# Mutating a nanobody against glucose-6-phosphate 1-epimerase

The target is glucose-6-phosphate 1-epimerase from Corynebacterium: MLKNRNLTIHANGAHVTSAETPLGDLFYVSSTSDFGEGAAIRGGVPIIAPWFAQFLGDQQHGWARRRRWEVAKTDVGFSGEYAEDGISLRLDVGELGNSLRFRLSATNTTDESRRVQLAYHPYFAVSDVEDVHLEGLGALRGVDRDSGAEITLPEEVTFDGLVDQIVSGAPEVRIVDEKRVITVSSRGADSTVIWNPGERKADGMPDIGPREWNTFVCVEPALLGSDQKGTLLTPGEVNTLEMIVRVEAR

The starting nanobody, numbered sequentially rather than by an antibody scheme: DVQLVESGGGLVQPGGSLRLSCAASGFDVSDYILGWFRQAPGKEREFIGAIDWFFGVPYYAISERGRFTISRDNSKNTLYLQMNSLRPEDTAVYYCAAVPFLSGSPIKPEQVDYWGQGTLVTVSS

Modelled complex:
């Protein structure tokens, strides 16, 4: 693990686990998370590539988060690189003022066209997810992944039990907590994923620590492509996904 | 007002080198990707390459063969294009451009928010 400025990153998955601010750390990391080689760290900012969920492959959320990347310190934070299966990934993470920026790119290094998906899976630390609401998603269409139902998002999204939704669109989202507001914006995303397991589902997830399920919410900028079938990359083409996080006192 | 002001163009012999500059003002360059295009007589504007200003990471058009280097000086809000081993076919007006986000490569001219006036480079014996 490397530290630079207020950031901590693990080479496993180029996985940012901490971003300290005067208003507290931005990210939750599970007390029971596995940090071993090949493990998917529970918390922080997993890098999801080259597919989301199992939409384009068999392994949940692709392979990027389960690989050891080459990670280096930069003037503003970190860079990370990893390549496999004709896909070359680069992550840049940096701080400017009260903003934290992530830039993820995927390059098709083969001579054949490929479909890829990119996403961040940030676990934003909150006081109690049941006392938090999201702003910015109102009137957008989405799908509840648990039921399969089509939904329309309310002006204020609240959390009671399992929430697992893919929203069509990626506007700026405000996570309104007790003492702070976390703002999540993106460039290059076409979707926003919202997730919290709720207590019942978390009880079946050993990599989420006891009584920790309500201390985070995931607001996930994603580039899933039309009908969630990925974006076409011709030889040498690059897809890019940027996430920008800010925090302010309430 | 937003300004992108190119300089450094002129007449150079084949095989020579030239460094172009683009001074940016009137906007927050750290929110932008700044890059270079060129337009030869009778041709469309061609993307050369760009740099993500905040991270300082350059990238180049797929057709670029390593003769050109893009850099920036954050303290001067200035973008550079170092051109080496110049050839007569490099004769063109070179434009500085600011794009809010790179969604792919090459950057298309219609994605550009701000253009400079251009600086003429002539490669001739």

Every structure and binding outcome here comes from computation, not measurement.

## 1. Positions 30, 54 and 101

Mutating the binder's serine 30 to phenylalanine, phenylalanine 54 to isoleucine and phenylalanine 101 to aspartate gives a much poorer predicted binder. In the starting design, which remains the incumbent, Phe54 in CDR2 rests against target Val76, Gly94, Glu95, Leu96 and Arg101. Phe101 in CDR3 covers target Arg187, Gly188, Thr240 and Glu242. Losing both rings may explain why the variant cannot be placed reliably.

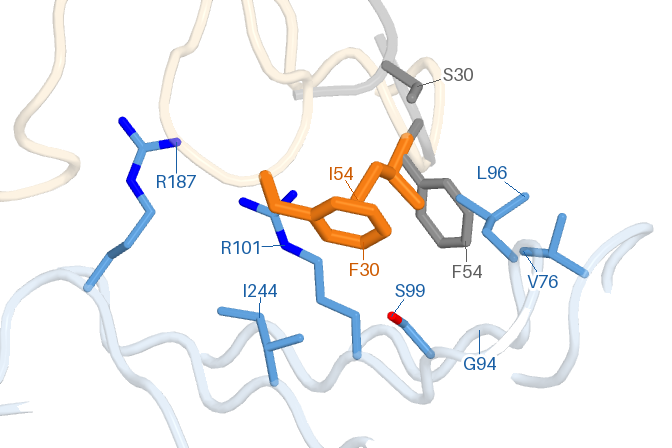
Phenylalanine 54 to isoleucine and serine 30 to phenylalanine, with old side chains gray, new ones orange, and target residues, including Leu96 and Arg101, blue. Dashes in these pictures mark polar contacts in a single prediction; the text follows the consensus of the predictions, so the two can differ.

## 2. Positions 55, 101 and 104

With phenylalanine 55 to glutamate, phenylalanine 101 to tyrosine and glycine 104 to leucine, the variant is a far poorer predicted binder. The incumbent's Phe55, in CDR2, lies across target Val76, Asp92, Val93, Arg101 and Arg103. Glutamate offers less surface and might repel Asp92, though the new pose is too uncertain to tell.

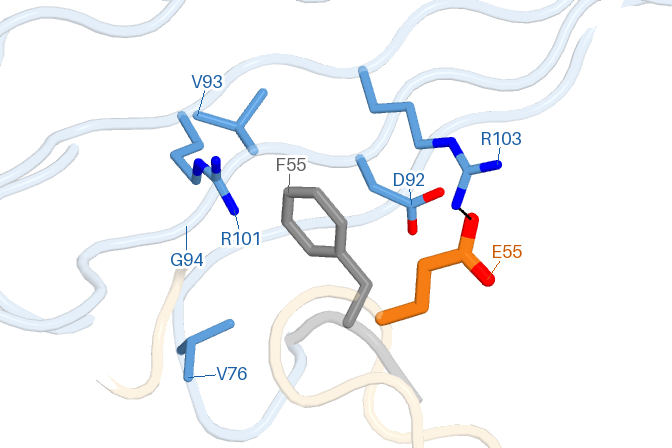
Phenylalanine 55 to glutamate, with target Asp92, Arg101 and Arg103.

## 3. Positions 54, 102 and 103

Phenylalanine 54 to arginine, leucine 102 to phenylalanine and serine 103 to arginine make a much poorer predicted binder. No dependable pose emerges. The two original CDR3 residues only graze the target, so one suspect is the positive charge replacing a ring beside target Arg101.

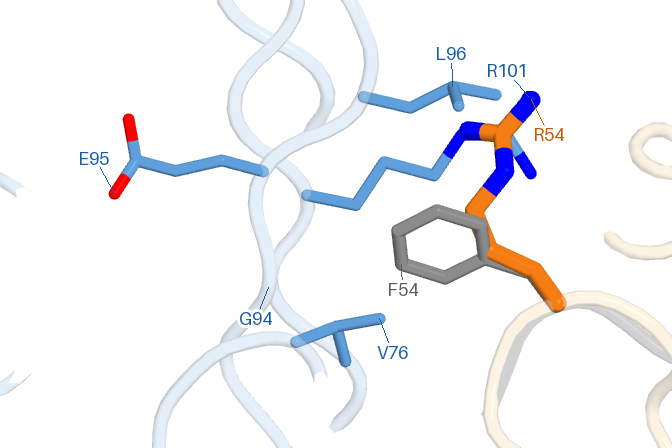
Phenylalanine 54 to arginine, overlaid on the incumbent's pose, with target Leu96 and Arg101.

## 4. Positions 30, 55 and 101

Serine 30 to aspartate, phenylalanine 55 to leucine and phenylalanine 101 to tyrosine yield a far poorer predicted binder. Ser30 in CDR1 makes a backbone hydrogen bond with target Arg101, but the variant's contacts are uncertain. Even mild changes to the two rings may be costly.

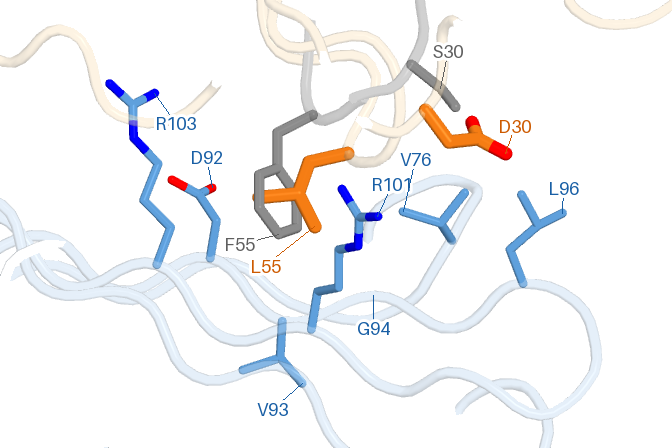
Phenylalanine 55 to leucine and serine 30 to aspartate, with target Asp92 and Arg101.

## 5. Positions 54, 55 and 102

This variant combines phenylalanine 54 to leucine, phenylalanine 55 to leucine and leucine 102 to isoleucine, and is a much poorer predicted binder. All three positions stay hydrophobic, yet it finds no convincing placement. The target's strands may need flat aromatic faces here.

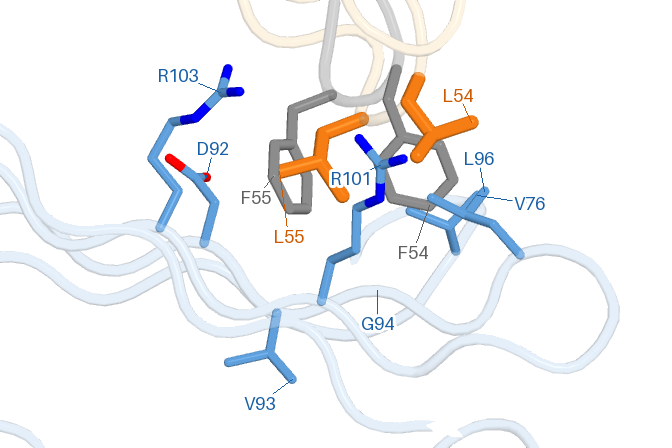
Phenylalanines 54 and 55 to leucine, with target Val76, Gly94 and Arg101.

## 6. Positions 54, 55 and 101

Changing phenylalanine 54 to proline, phenylalanine 55 to methionine and phenylalanine 101 to methionine produces a far poorer predicted binder. Its pose is unreliable, plausibly because neither compact proline nor flexible methionine reproduces a ring's broad packing.

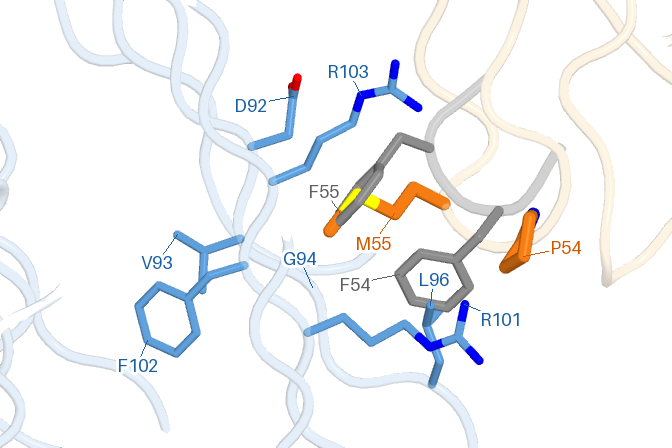
Phenylalanine 55 to methionine and phenylalanine 54 to proline, with target Gly94 and Arg101.

## 7. Positions 54, 55 and 104

After phenylalanine 54 to aspartate, phenylalanine 55 to tyrosine and glycine 104 to leucine, the nanobody is a much poorer predicted binder. Aspartate would put charge against target Val76 and Leu96, and leucine might crowd target Val238, but no trustworthy pose confirms either.

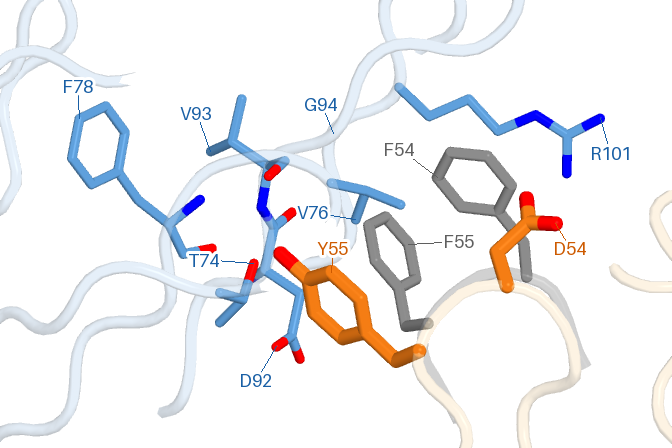
Phenylalanine 55 to tyrosine and phenylalanine 54 to aspartate, overlaid on the incumbent's pose, with target Val76 and Asp92.

## 8. Positions 30, 58 and 103

Serine 30 to threonine, proline 58 to glutamate and serine 103 to methionine make a better predicted binder, the new incumbent. Thr30 keeps the backbone hydrogen bond with target Arg101 and adds packing against Leu96, probably through its extra methyl group.

Glu58 has no lasting contact, and Met103 only brushes target Val238. Meanwhile, Phe55 loses its packing with target Val76, as Val57 does with target Arg90. Threonine is a plausible source of the gain, but is not tested alone.

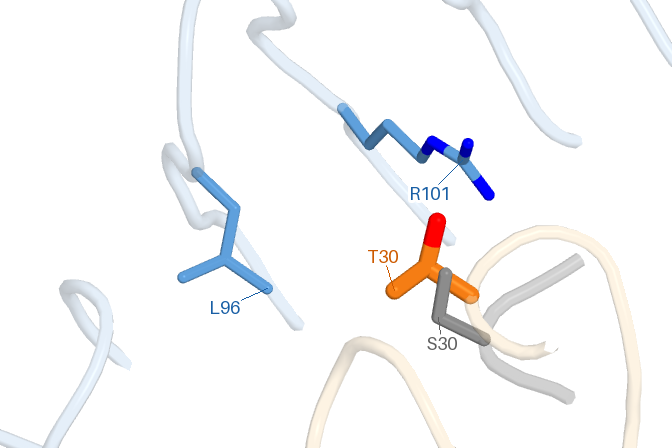
Serine 30 to threonine, with target Leu96 and Arg101.

## 9. Positions 57, 103 and 106

With valine 57 to isoleucine, methionine 103 to proline and proline 106 to arginine, the variant is a better predicted binder. The larger Ile57 settles against target Asp92 and Arg103. Pro103 forms hydrogen bonds with target Thr240, including a backbone-to-backbone link, perhaps because its ring holds CDR3 in a shape suited to that strand. Arg106 has no stable partner.

All three mutations carry forward, although Asp31 loses a backbone hydrogen bond with target Arg187, and Asp52 a salt bridge with target Arg103.

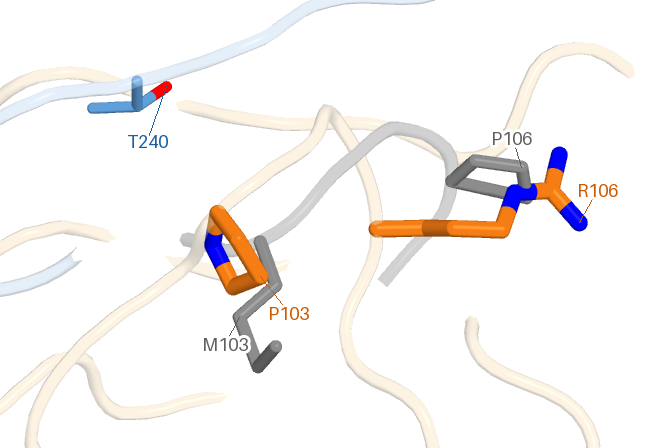
Methionine 103 to proline and proline 106 to arginine, with target Thr240.

## 10. Positions 31, 52 and 54

Aspartate 31 to glutamine, aspartate 52 to lysine and phenylalanine 54 to tyrosine give a far poorer predicted binder. Lysine might suit nearby target Glu242, but glutamine cannot keep Asp31's salt bridge with target Arg101, and tyrosine's hydroxyl may not fit. An uncertain pose leaves these possibilities open.

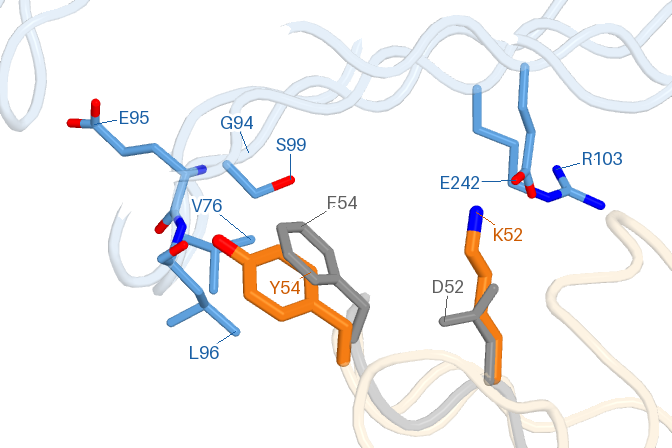
Phenylalanine 54 to tyrosine and aspartate 52 to lysine, overlaid on the incumbent's pose, with target Leu96 and Glu242.

## 11. Positions 30, 57 and 111

Mutating threonine 30 to serine, isoleucine 57 to valine and glutamine 111 to glutamate yields a poorer predicted binder. Ser30 gives up target Leu96, Val57 only skims target Arg90 and Asp92, and Glu111 makes no lasting contact. Asp52 regains its salt bridge and Phe55 its contact with target Val76, which suggests the lost packing matters more.

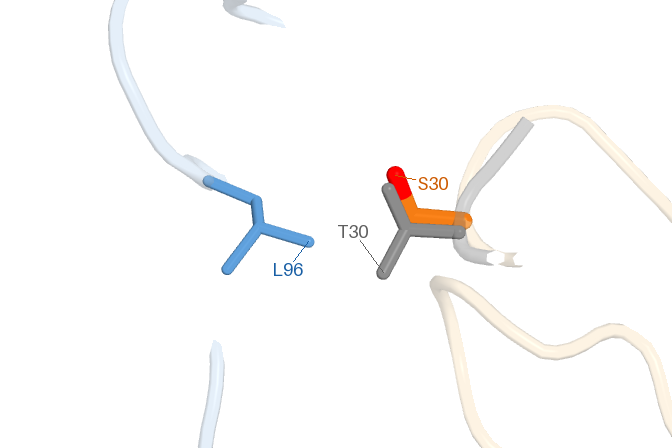
Threonine 30 to serine, with target Leu96.

## 12. Positions 100 and 111

Proline 100 to lysine and glutamine 111 to glutamate produce a better predicted binder, and both join the incumbent. Where Pro100 only grazes target Arg187, Lys100 makes a backbone hydrogen bond with it, despite their like charges. Asp31's salt bridge is now also with Arg187. Glu111 has no steady partner, so the benefit may come from a freer backbone at 100, though neither mutation is isolated.

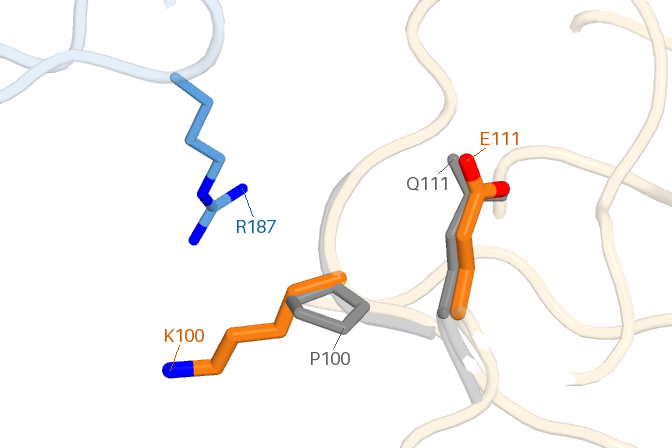
Proline 100 to lysine and glutamine 111 to glutamate, with target Arg187.

## 13. Positions 30, 55 and 103

Carrying threonine 30 to glutamate, phenylalanine 55 to asparagine and proline 103 to asparagine, the variant is a much poorer predicted binder. Glu30 scarcely reaches target Leu96, and Asn103 lacks the bonds to target Thr240. Asn55 hydrogen-bonds with target Arg90 and Asp92, but these polar gains apparently cannot offset the combined losses, including the ring's broad packing.

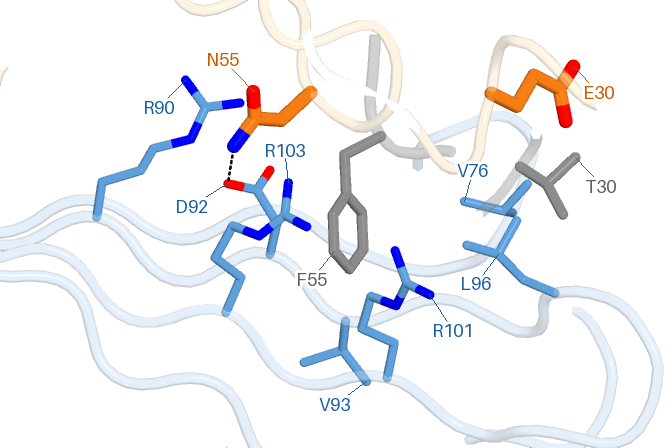
Phenylalanine 55 to asparagine and threonine 30 to glutamate, with target Arg90, Asp92 and Leu96.

## 14. Positions 30, 31 and 54

Threonine 30 to tyrosine, aspartate 31 to lysine and phenylalanine 54 to glutamate make a far poorer predicted binder. It has no credible pose, possibly because lysine turns the attraction to target Arg187 into repulsion while glutamate replaces a well-packed ring.

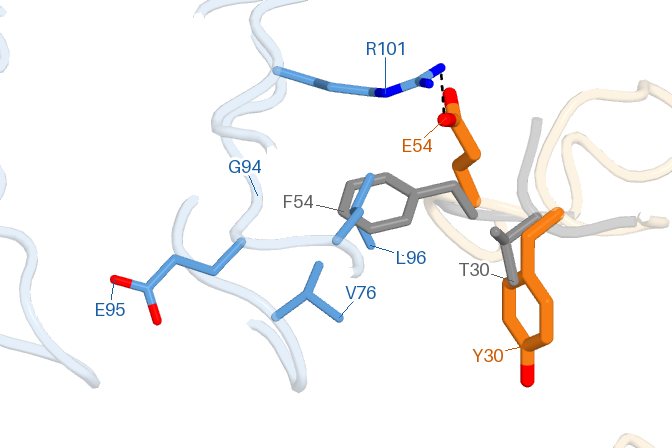
Phenylalanine 54 to glutamate and threonine 30 to tyrosine, with target Glu95 and Leu96.

## 15. Positions 101, 103 and 104

Changing phenylalanine 101 to histidine, proline 103 to tyrosine and glycine 104 to phenylalanine gives a much poorer predicted binder. His101 and Phe104 make no stable contacts, and Tyr103 merely brushes target Thr240. CDR3 loses much of its hold, perhaps because histidine is too polar or the added rings too bulky.

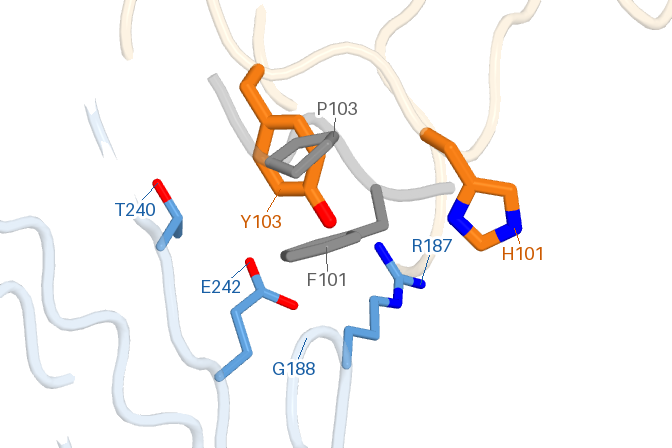
Phenylalanine 101 to histidine and proline 103 to tyrosine, with target Arg187, Thr240 and Glu242.

## 16. Positions 100 and 104

With lysine 100 to aspartate and glycine 104 to tyrosine, the nanobody is a far poorer predicted binder. Although its charge complements target Arg187, Asp100 forms no salt bridge and loses the backbone hydrogen bond. Tyr104 only skims target Val238 and Asn239, and may restrict a loop shape that glycine permits.

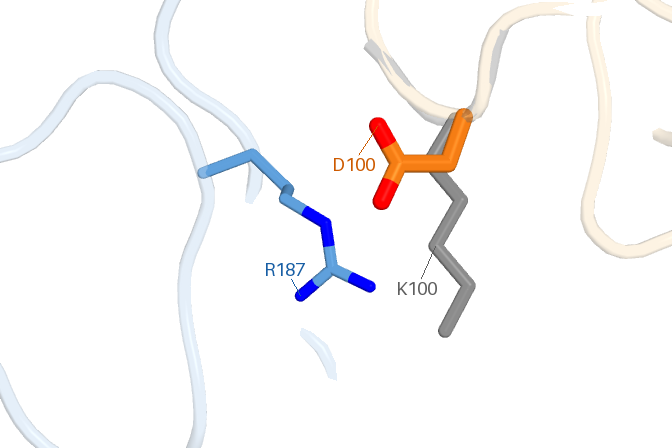
Lysine 100 to aspartate, with target Arg187.

## 17. Positions 59 and 104

Tyrosine 59 to glutamate and glycine 104 to methionine yield a much poorer predicted binder. Tyr59 in CDR2 hydrogen-bonds with target Arg103, whereas Glu59 finds no steady partner. Met104 only grazes target Thr240. Ile57 also loses target Arg103 and Phe101 loses target Thr240, suggesting that both loops shift.

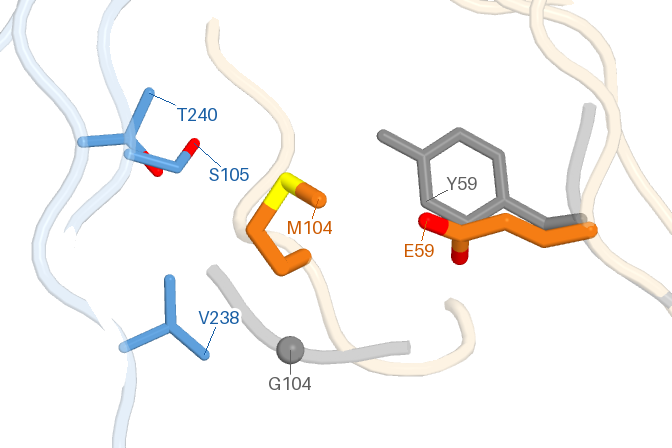
Glycine 104 to methionine and tyrosine 59 to glutamate, with the incumbent overlaid on the new pose beside target Ser105, Val238 and Thr240.

## What the target wants

The best design is variant 12, which also carries the mutations of variants 8 and 9, with proline superseding methionine at 103. It is a far better predicted binder than the start: DVQLVESGGGLVQPGGSLRLSCAASGFDVTDYILGWFRQAPGKEREFIGAIDWFFGIEYYAISERGRFTISRDNSKNTLYLQMNSLRPEDTAVYYCAAVKFLPGSRIKPEEVDYWGQGTLVTVSS

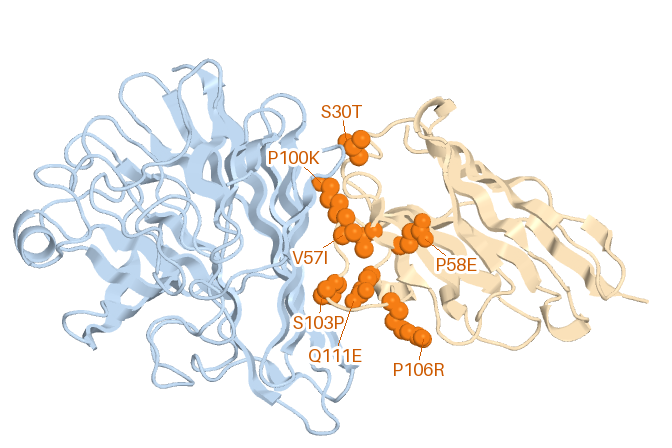
The final complex, with the target pale blue, the binder pale orange and side chains differing from the start as orange spheres.

The predictions favor phenylalanines at binder positions 54 and 55, over the target strands bearing Gly94 and Arg101, and at 101, against target Arg187 and Thr240. Around them, they favor modest additions of nonpolar surface, as in Thr30 and Ile57, and the CDR3 backbone hydrogen bonds seen with Lys100 and Pro103. Asp31 and Tyr59 supply polar partners for target Arg187 and Arg103.

The predictions disfavor replacing those phenylalanines or enlarging the binder's Gly104, although these changes always come alongside others. Charge matching alone is a weak guide: several poorer predicted binders restore the salt bridge between binder Asp52 and target Arg103 while giving up packing or hydrogen bonds elsewhere.